# Reading a nanobody interface on a hydrogenase subunit D domain protein

The starting design was a 113-residue nanobody set against a mostly helical patch of an F420-non-reducing hydrogenase iron-sulfur subunit D domain-containing protein from Thermodesulfobacterium. All structures and binding outcomes here were computed, not measured.

Target sequence: MKGKTLMFVCRELGSEEEMKDREDIVLKTLDCAGDLTVFEVLKALEEGFQQVFVVGCKKGTCKSRIGNLRAEKRMATVRRYLGKWAEGYRLEMVYLNKEKGQTLLDQILKA

Starting nanobody: DVQLQASGGGSVQAGGSLRLSCVASQNISRFLFLGWYRQVPGSQRERVALIANDYTDYAGSVEGRFTISRDNAKNSIYLQMNNLKPEDSAVYYCRASGLGAYWGQGTQVTVSS

Folding the sequences together gives this model.
Amino acid sequence: MKGKTLMFVCRELGSEEEMKDREDIVLKTLDCAGDLTVFEVLKALEEGFQQVFVVGCKKGTCKSRIGNLRAEKRMATVRRYLGKWAEGYRLEMVYLNKEKGQTLLDQILKA
Amino acid sequence: DVQLQASGGGSVQAGGSLRLSCVASQNISRFLFLGWYRQVPGSQRERVALIANDYTDYAGSVEGRFTISRDNAKNSIYLQMNNLKPEDSAVYYCRASGLGAYWGQGTQVTVSS
């Protein structure tokens, strides 16, 4: 894993403070995963982030019933725009179940 | 090991137009992201325009006035700047990136009121 990691996180799952001590990880909060735009992800990749995670609530528990699905579609759209270069980036839609004690860092390290 | 040479800057009155060119020393088709940035002294560089495959995007302050384009056969990236405003005055840099990043040396644009 080289280069910086950007995590978009639903406000209900975490805060920017959780990664304050990690210089290699930038965390941005969203009101809902469905607020993520294709543009925001592409900008981040162009700026030099090579890994982008979008962290949604466990499926079916998102405050917005369709927010996670919209985020998944937008990540797929990003992969389409990247085309053959997609293999050089790590673009992950991941889900965090706080009831089972999962942390944001656990999702990064799983890879 | 990739060289980018930006040119086409100059002085122009508000409302005028300029076209910037950026020539790469290698095939620009190898780069996913091609873009133009600008910088005013004392500030960070800001992205003005980006092109990635079929996707193009612009800073809000220039949308509708600036157009980025590419010509792979000439290894060139262009920025057409129309209806220029004094706040567009800056050094403009081209950038080619993806799994690595390369910058041009910059070309000055000065817009008089």

Numbering runs sequentially along each chain, without an antibody scheme. The binder's F33, Y37, R47, L50 and R95 surrounded target E46. On one side, CDR2 lay against target F39, L42 and Y81. On the other, L32 in CDR1 rested on target L82, W85 and Y89.

## CDR1 and CDR3 around target E46

The first candidate combined R30H and F33L in CDR1 with R95L in CDR3. The backbone of R30 had hydrogen-bonded to target W85, and F33 had leaned on target L45 and E46. R95 had held target E46 through a salt bridge and a hydrogen bond to its backbone. Against the target, the variant was predicted to perform far worse than the starting design. It had no reliable pose. Losing the salt bridge was a plausible cause, but the edits could not be separated.

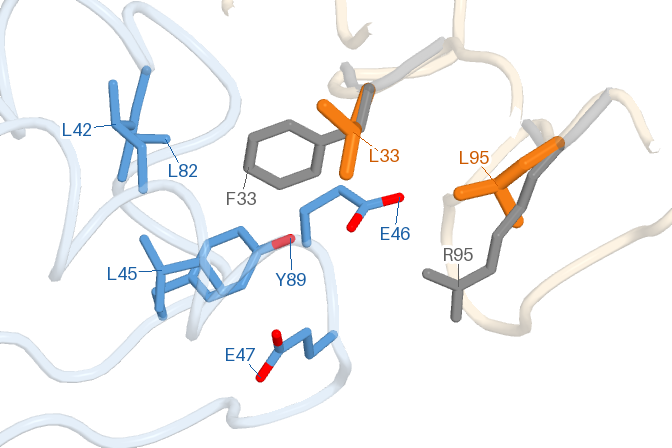
F33L and R95L overlaid on the earlier pose, with old side chains gray, new ones orange and target residues, including L45, E46 and E47, blue. Each close-up shows one of several predicted models, with close polar atoms joined by dashes; the description keeps to bonds found in a majority of the models.

Next came S97D, at a CDR3 serine that had only grazed target E46. Compared with the starting design, this variant was expected to bind much more weakly. No trustworthy placement emerged, but a new carboxylate beside a glutamate would probably be repelled.

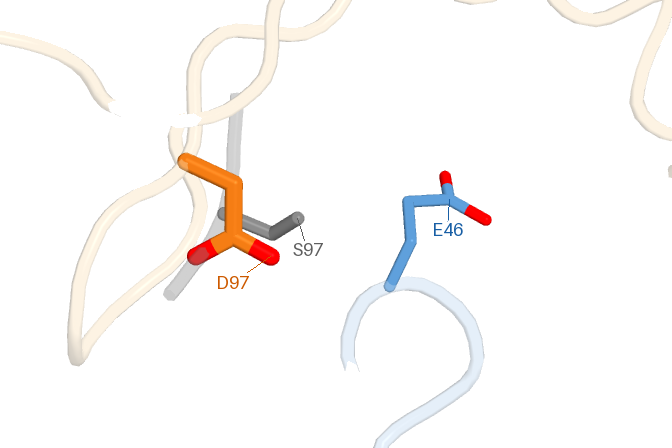
S97D beside target E46.

F33R replaced the ring lying against target L45 and E46. Its modelled binding was far weaker than that of the starting design, and its position on the target was unresolved. Arginine near a glutamate can look attractive, but this spot probably needed a flat, nonpolar face against the leucine and the glutamate's carbon stem.

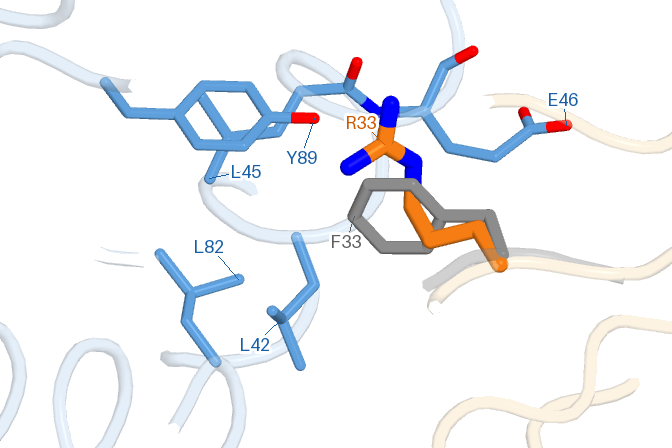
F33R overlaid on the earlier pose, near target L42, L45 and E46.

The following candidate paired F33R with R30Y, at the residue whose backbone had bonded to target W85. These edits presumably made the binder far inferior to the starting design. There was again no dependable pose, and the tyrosine did not rescue the arginine substitution.

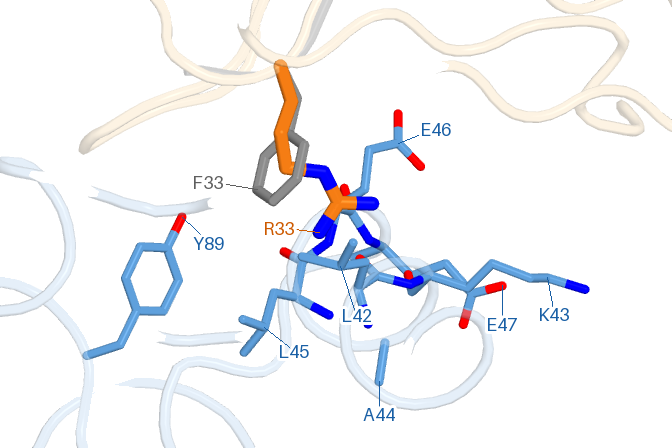
F33R overlaid on the earlier pose, with target L42 through E47 and Y89.

## The CDR2 face and its neighbours

N53M, Y55L and D57F changed CDR2 together. N53 had hydrogen-bonded to the backbone of target Y81, Y55 had touched target F39, L42 and Y81, and D57 had sat against target F39. The variant was predicted to perform better than the starting design and became the best design so far.

M53 and L55 both rested on target Y81, which also formed hydrogen bonds with the L55 backbone and with binder D54. F57 covered target F39 and L42. Trading a carboxylate for an aromatic ring on that greasy patch likely helped, although no candidate isolated this edit.

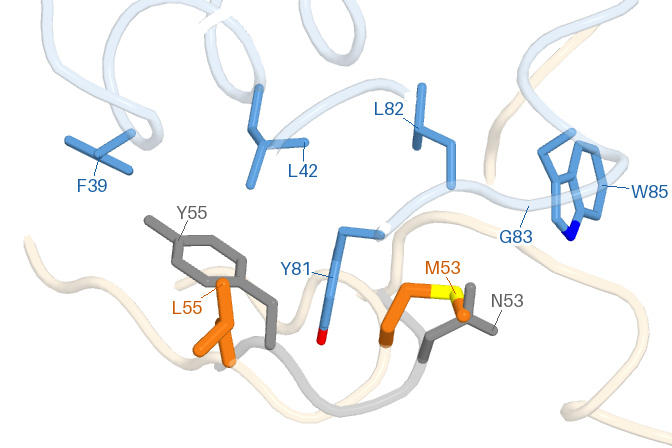
Y55L and N53M near target F39, L42, Y81 and L82.

On that background, F33I replaced the CDR1 ring that contacted target L45 and E46. Versus the best design so far, the variant was computed to bind much more weakly. It could not be placed with confidence. Hydrophobicity alone was apparently insufficient, perhaps because a short, branched side chain could not reproduce the ring's shape.

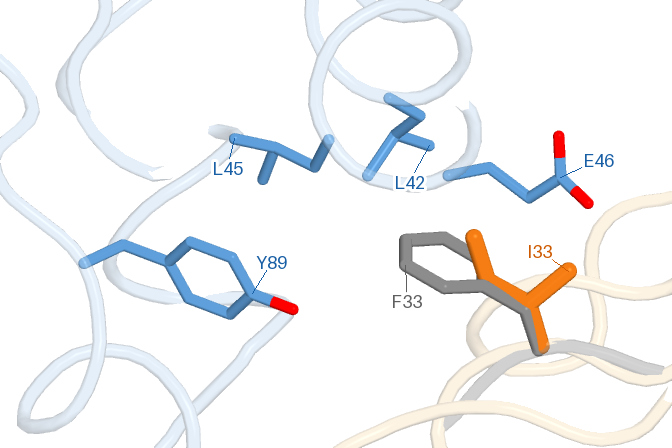
F33I overlaid on the earlier pose, near target L42, L45, E46 and Y89.

M53N and L99R came next. M53 had rested on target Y81, and L99 in CDR3 on target G88 and Y89. Predicted binding was stronger than that of the best design so far, and both edits were carried forward.

N53 regained its hydrogen bond to the backbone of target Y81, while binder D54 lost its contacts with that residue. R99 found no stable partner. A small amide plausibly suited the exposed backbone better than methionine, but the contacts did not reveal what R99 contributed, if anything.

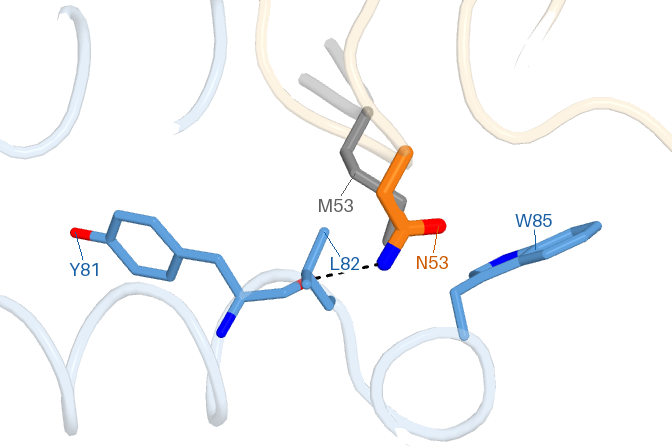
M53N beside target Y81, L82 and W85.

L55Y returned tyrosine to a position where leucine had touched target Y81. This edit presumably made the binder superior to the best design so far, and it was kept. Y55 still lay against target Y81. Elsewhere, binder R47 and L50 gained contact with target F39, R47 came near the like-charged target K43, and the backbone of binder G98 lost its hydrogen bond to target Y89. The aromatic ring may have fitted its tyrosine neighbour better and subtly reseated the binder.

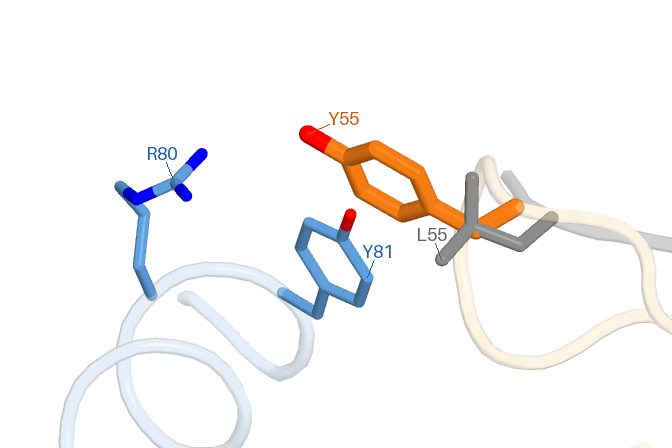
L55Y beside target R80 and Y81.

## CDR3 and the edge near target W85

R95D reversed the charge of the residue that had bound both the side chain and the backbone of target E46. The variant was predicted to perform far worse than the best design so far. D95 made neither interaction and put a negative charge near the glutamate. As a lone edit, it gave the clearest evidence that this site favored a positive partner.

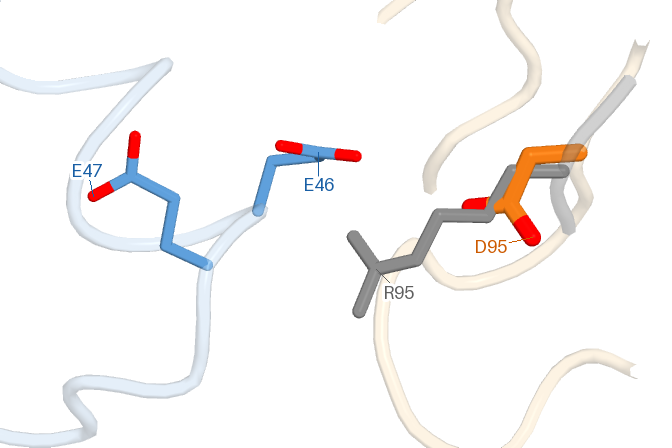
R95D near target E46 and E47.

R30S, S97G and G98T altered residues that by now only brushed target W85, E46 and Y89, respectively. This variant and the best design so far were expected to bind about equally, so the edits were not kept. S30 skimmed target W85, G97 had no lasting contact, and T98 lightly touched target W85 and Y89. Binder N53 and R95 added packing against target W85 and E46, respectively, and R99 hydrogen-bonded to the backbone of target G88. These additions apparently brought no net benefit.

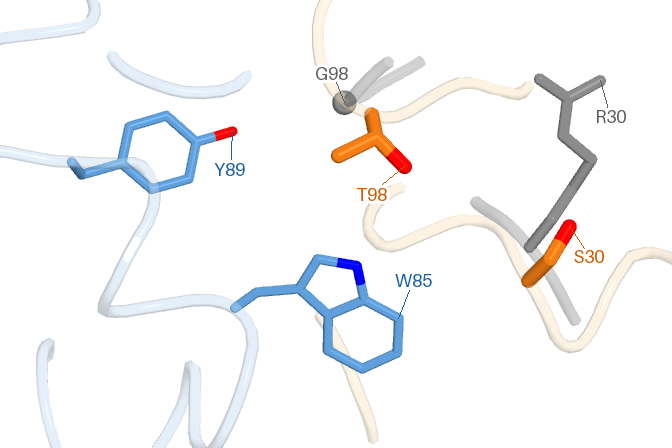
G98T and R30S near target W85 and Y89.

Another candidate joined G98T with I28V in CDR1. G98 had grazed target Y89, while I28 had made no consistent contact. Modelled binding was on par with that of the best design so far, which stayed in place. V28 also lacked a partner, T98 lay against target W85, and binder R95 packed against target E46. The changes were probably too peripheral to matter.

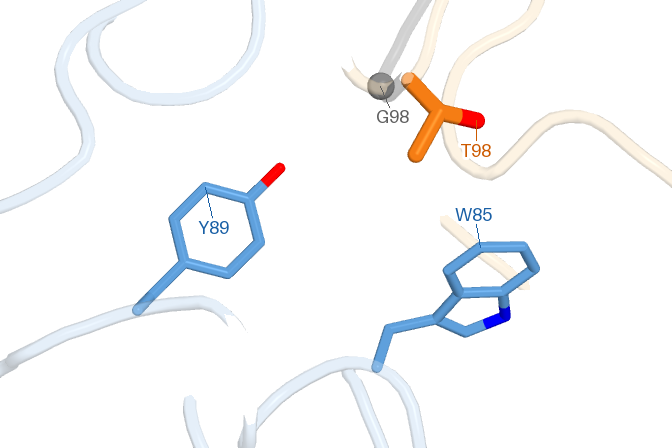
G98T beside target W85 and Y89.

G98T was then tried alone, at the same glancing contact with target Y89. It presumably left the binder level with the best design so far and was not retained. T98 just reached target W85 and Y89, and R95 again added packing against target E46. There seemed to be room for threonine but little for it to grip.

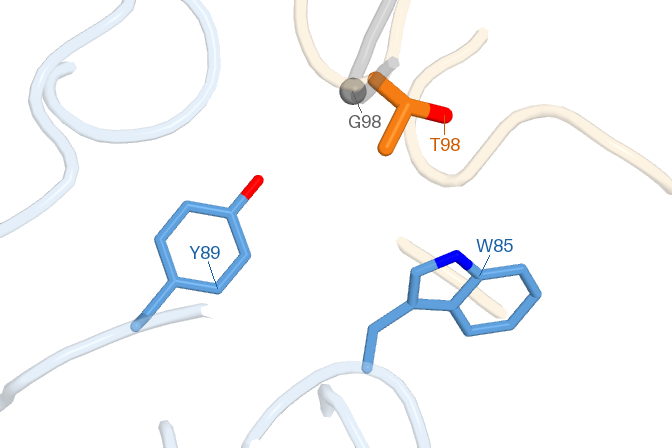
G98T with target W85 and Y89.

## Across the binding face

F33R, F57Y and R99S spanned all three loops. F33 had contacted target L45 and E46, F57 had covered target V38, F39, L42 and Y81, and R99 had brushed target W85. The variant was predicted to perform far worse than the best design so far. No credible pose was found. F33R had been damaging alone and could explain the result, leaving the other edits unjudged.

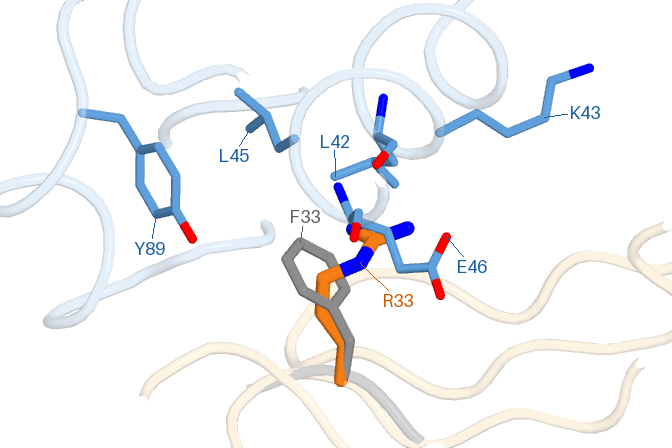
F33R overlaid on the earlier pose, near target L42, K43, L45 and E46.

N53L and R95V swapped polar side chains for hydrocarbons. N53 had hydrogen-bonded to the backbone of target Y81 and L82, and R95 had paired with target E46. Relative to the best design so far, the variant was expected to bind much more weakly. Its placement was uncertain, but neither new side chain could hydrogen-bond, and losing R95 alone might have been enough.

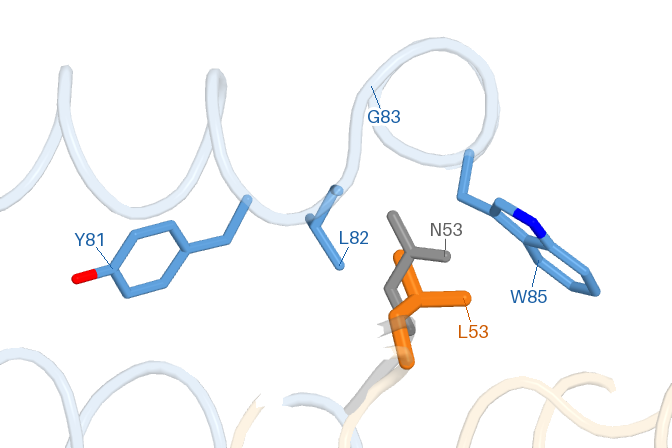
N53L near target Y81, L82, G83 and W85.

T56S and Y58A trimmed CDR2, where T56 had no regular partner and Y58 only skimmed target F39. Computed binding was about equal to that of the best design so far, and neither edit was kept. S56 stayed unengaged and A58 still grazed target F39, suggesting that the side chains flanking F57 carried little load.

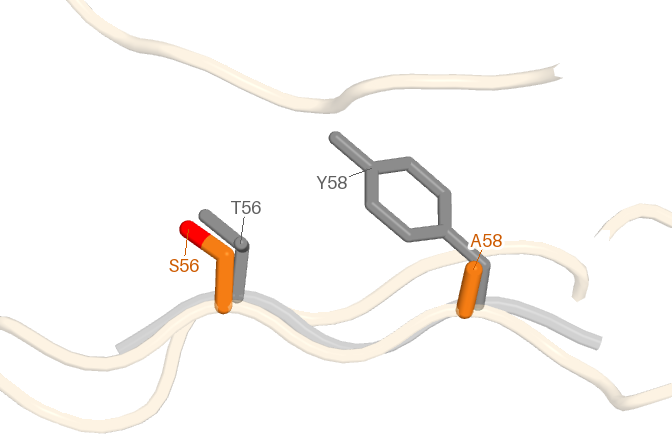
Y58A and T56S, with no target residue close enough to be drawn.

R30L, N53I and R95N changed, respectively, a light contact with target W85, the partner of the target Y81 and L82 backbone, and the salt bridge to target E46. Together they presumably made the binder far inferior to the best design so far. Without a reliable pose, the likeliest explanation was that neutral, shorter asparagine could not stand in for R95, though N53I may have added to the cost.

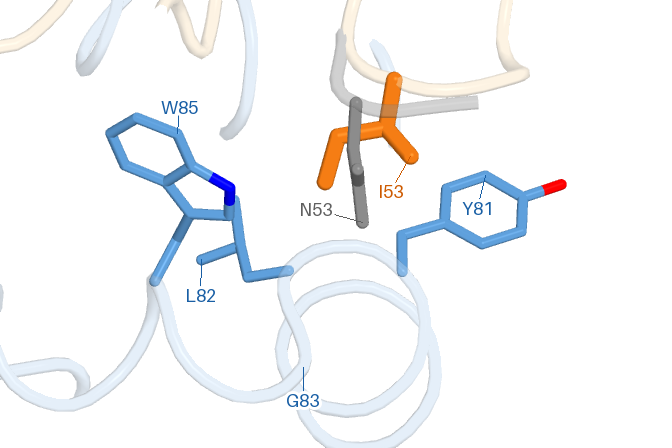
N53I near target Y81, L82, G83 and W85.

L32Q and F33W edited adjacent CDR1 residues. L32 had nestled among target L82, W85 and Y89, and F33 against target L45 and E46. The variant was predicted to perform far worse than the best design so far.

Q32 kept target W85 and Y89 but lost L82, W33 spread over target L42, L45, E46, L82 and Y89, and both hydrogen-bonded to target Y89. These richer contacts did not explain the drop. A polar amide in a greasy site or crowding by the indole could have been responsible.

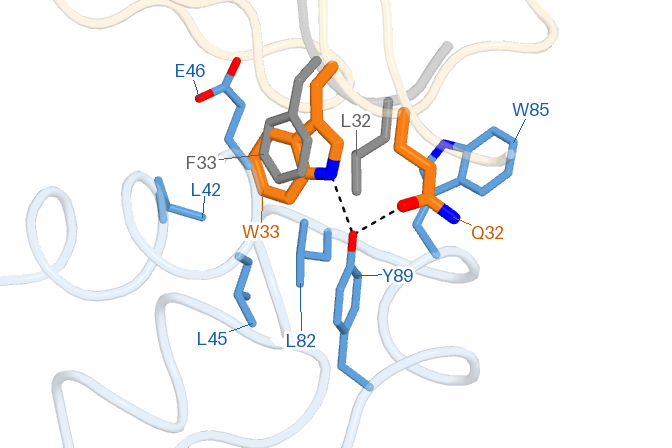
F33W and L32Q among target L42, L45, E46, L82, W85 and Y89.

R30S alone shortened a CDR1 residue in faint contact with target W85. This variant and the best design so far were expected to bind about the same, and the edit was not adopted. S30 had no persistent contact, so the arginine side chain was probably dispensable.

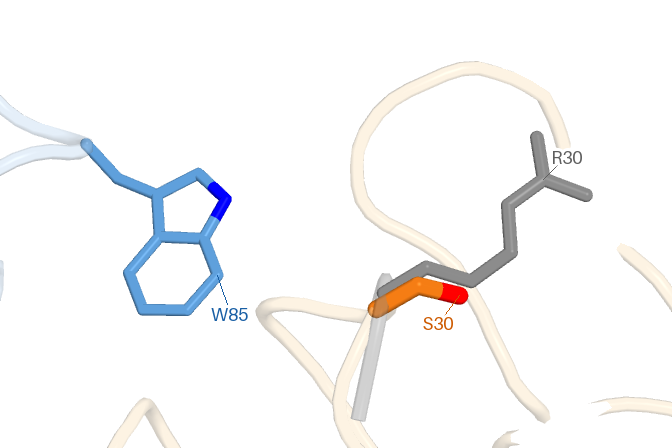
R30S near target W85.

## The interface as a whole

The best design overall was the one produced by L55Y: DVQLQASGGGSVQAGGSLRLSCVASQNISRFLFLGWYRQVPGSQRERVALIANDYTFYAGSVEGRFTISRDNAKNSIYLQMNNLKPEDSAVYYCRASGRGAYWGQGTQVTVSS

With positions 53 and 55 restored, it differed from the start only by D57F and L99R. It was predicted to bind far better than the starting design, with moderate confidence in the modelled interface. The contacts made F57 the likelier contributor, but neither edit was tested alone.

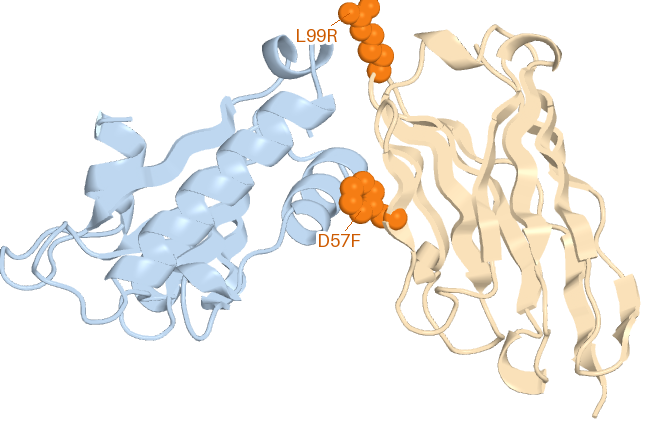
The final complex, with the target pale blue, the binder pale orange and the D57F and L99R side chains as orange spheres.

The predictions favored a binder that met target E46 with arginine at 95 and phenylalanine at 33, supported by framework Y37, R47 and L50, which were never edited. In CDR2 they favored tyrosine at 55 against target Y81. On evidence from combined edits, they also favored phenylalanine at 57 over target V38, F39 and L42, asparagine at 53 for the backbone of target Y81 and L82, and leucine at 32 among target L82, W85 and Y89.

Binder positions 28, 30, 56, 58 and 98 tolerated certain small residues without a predicted gain. The changes to avoid were an acidic residue at 95 or 97, any loss of R95, and a charged or aliphatic replacement for F33, with tryptophan there also suspect.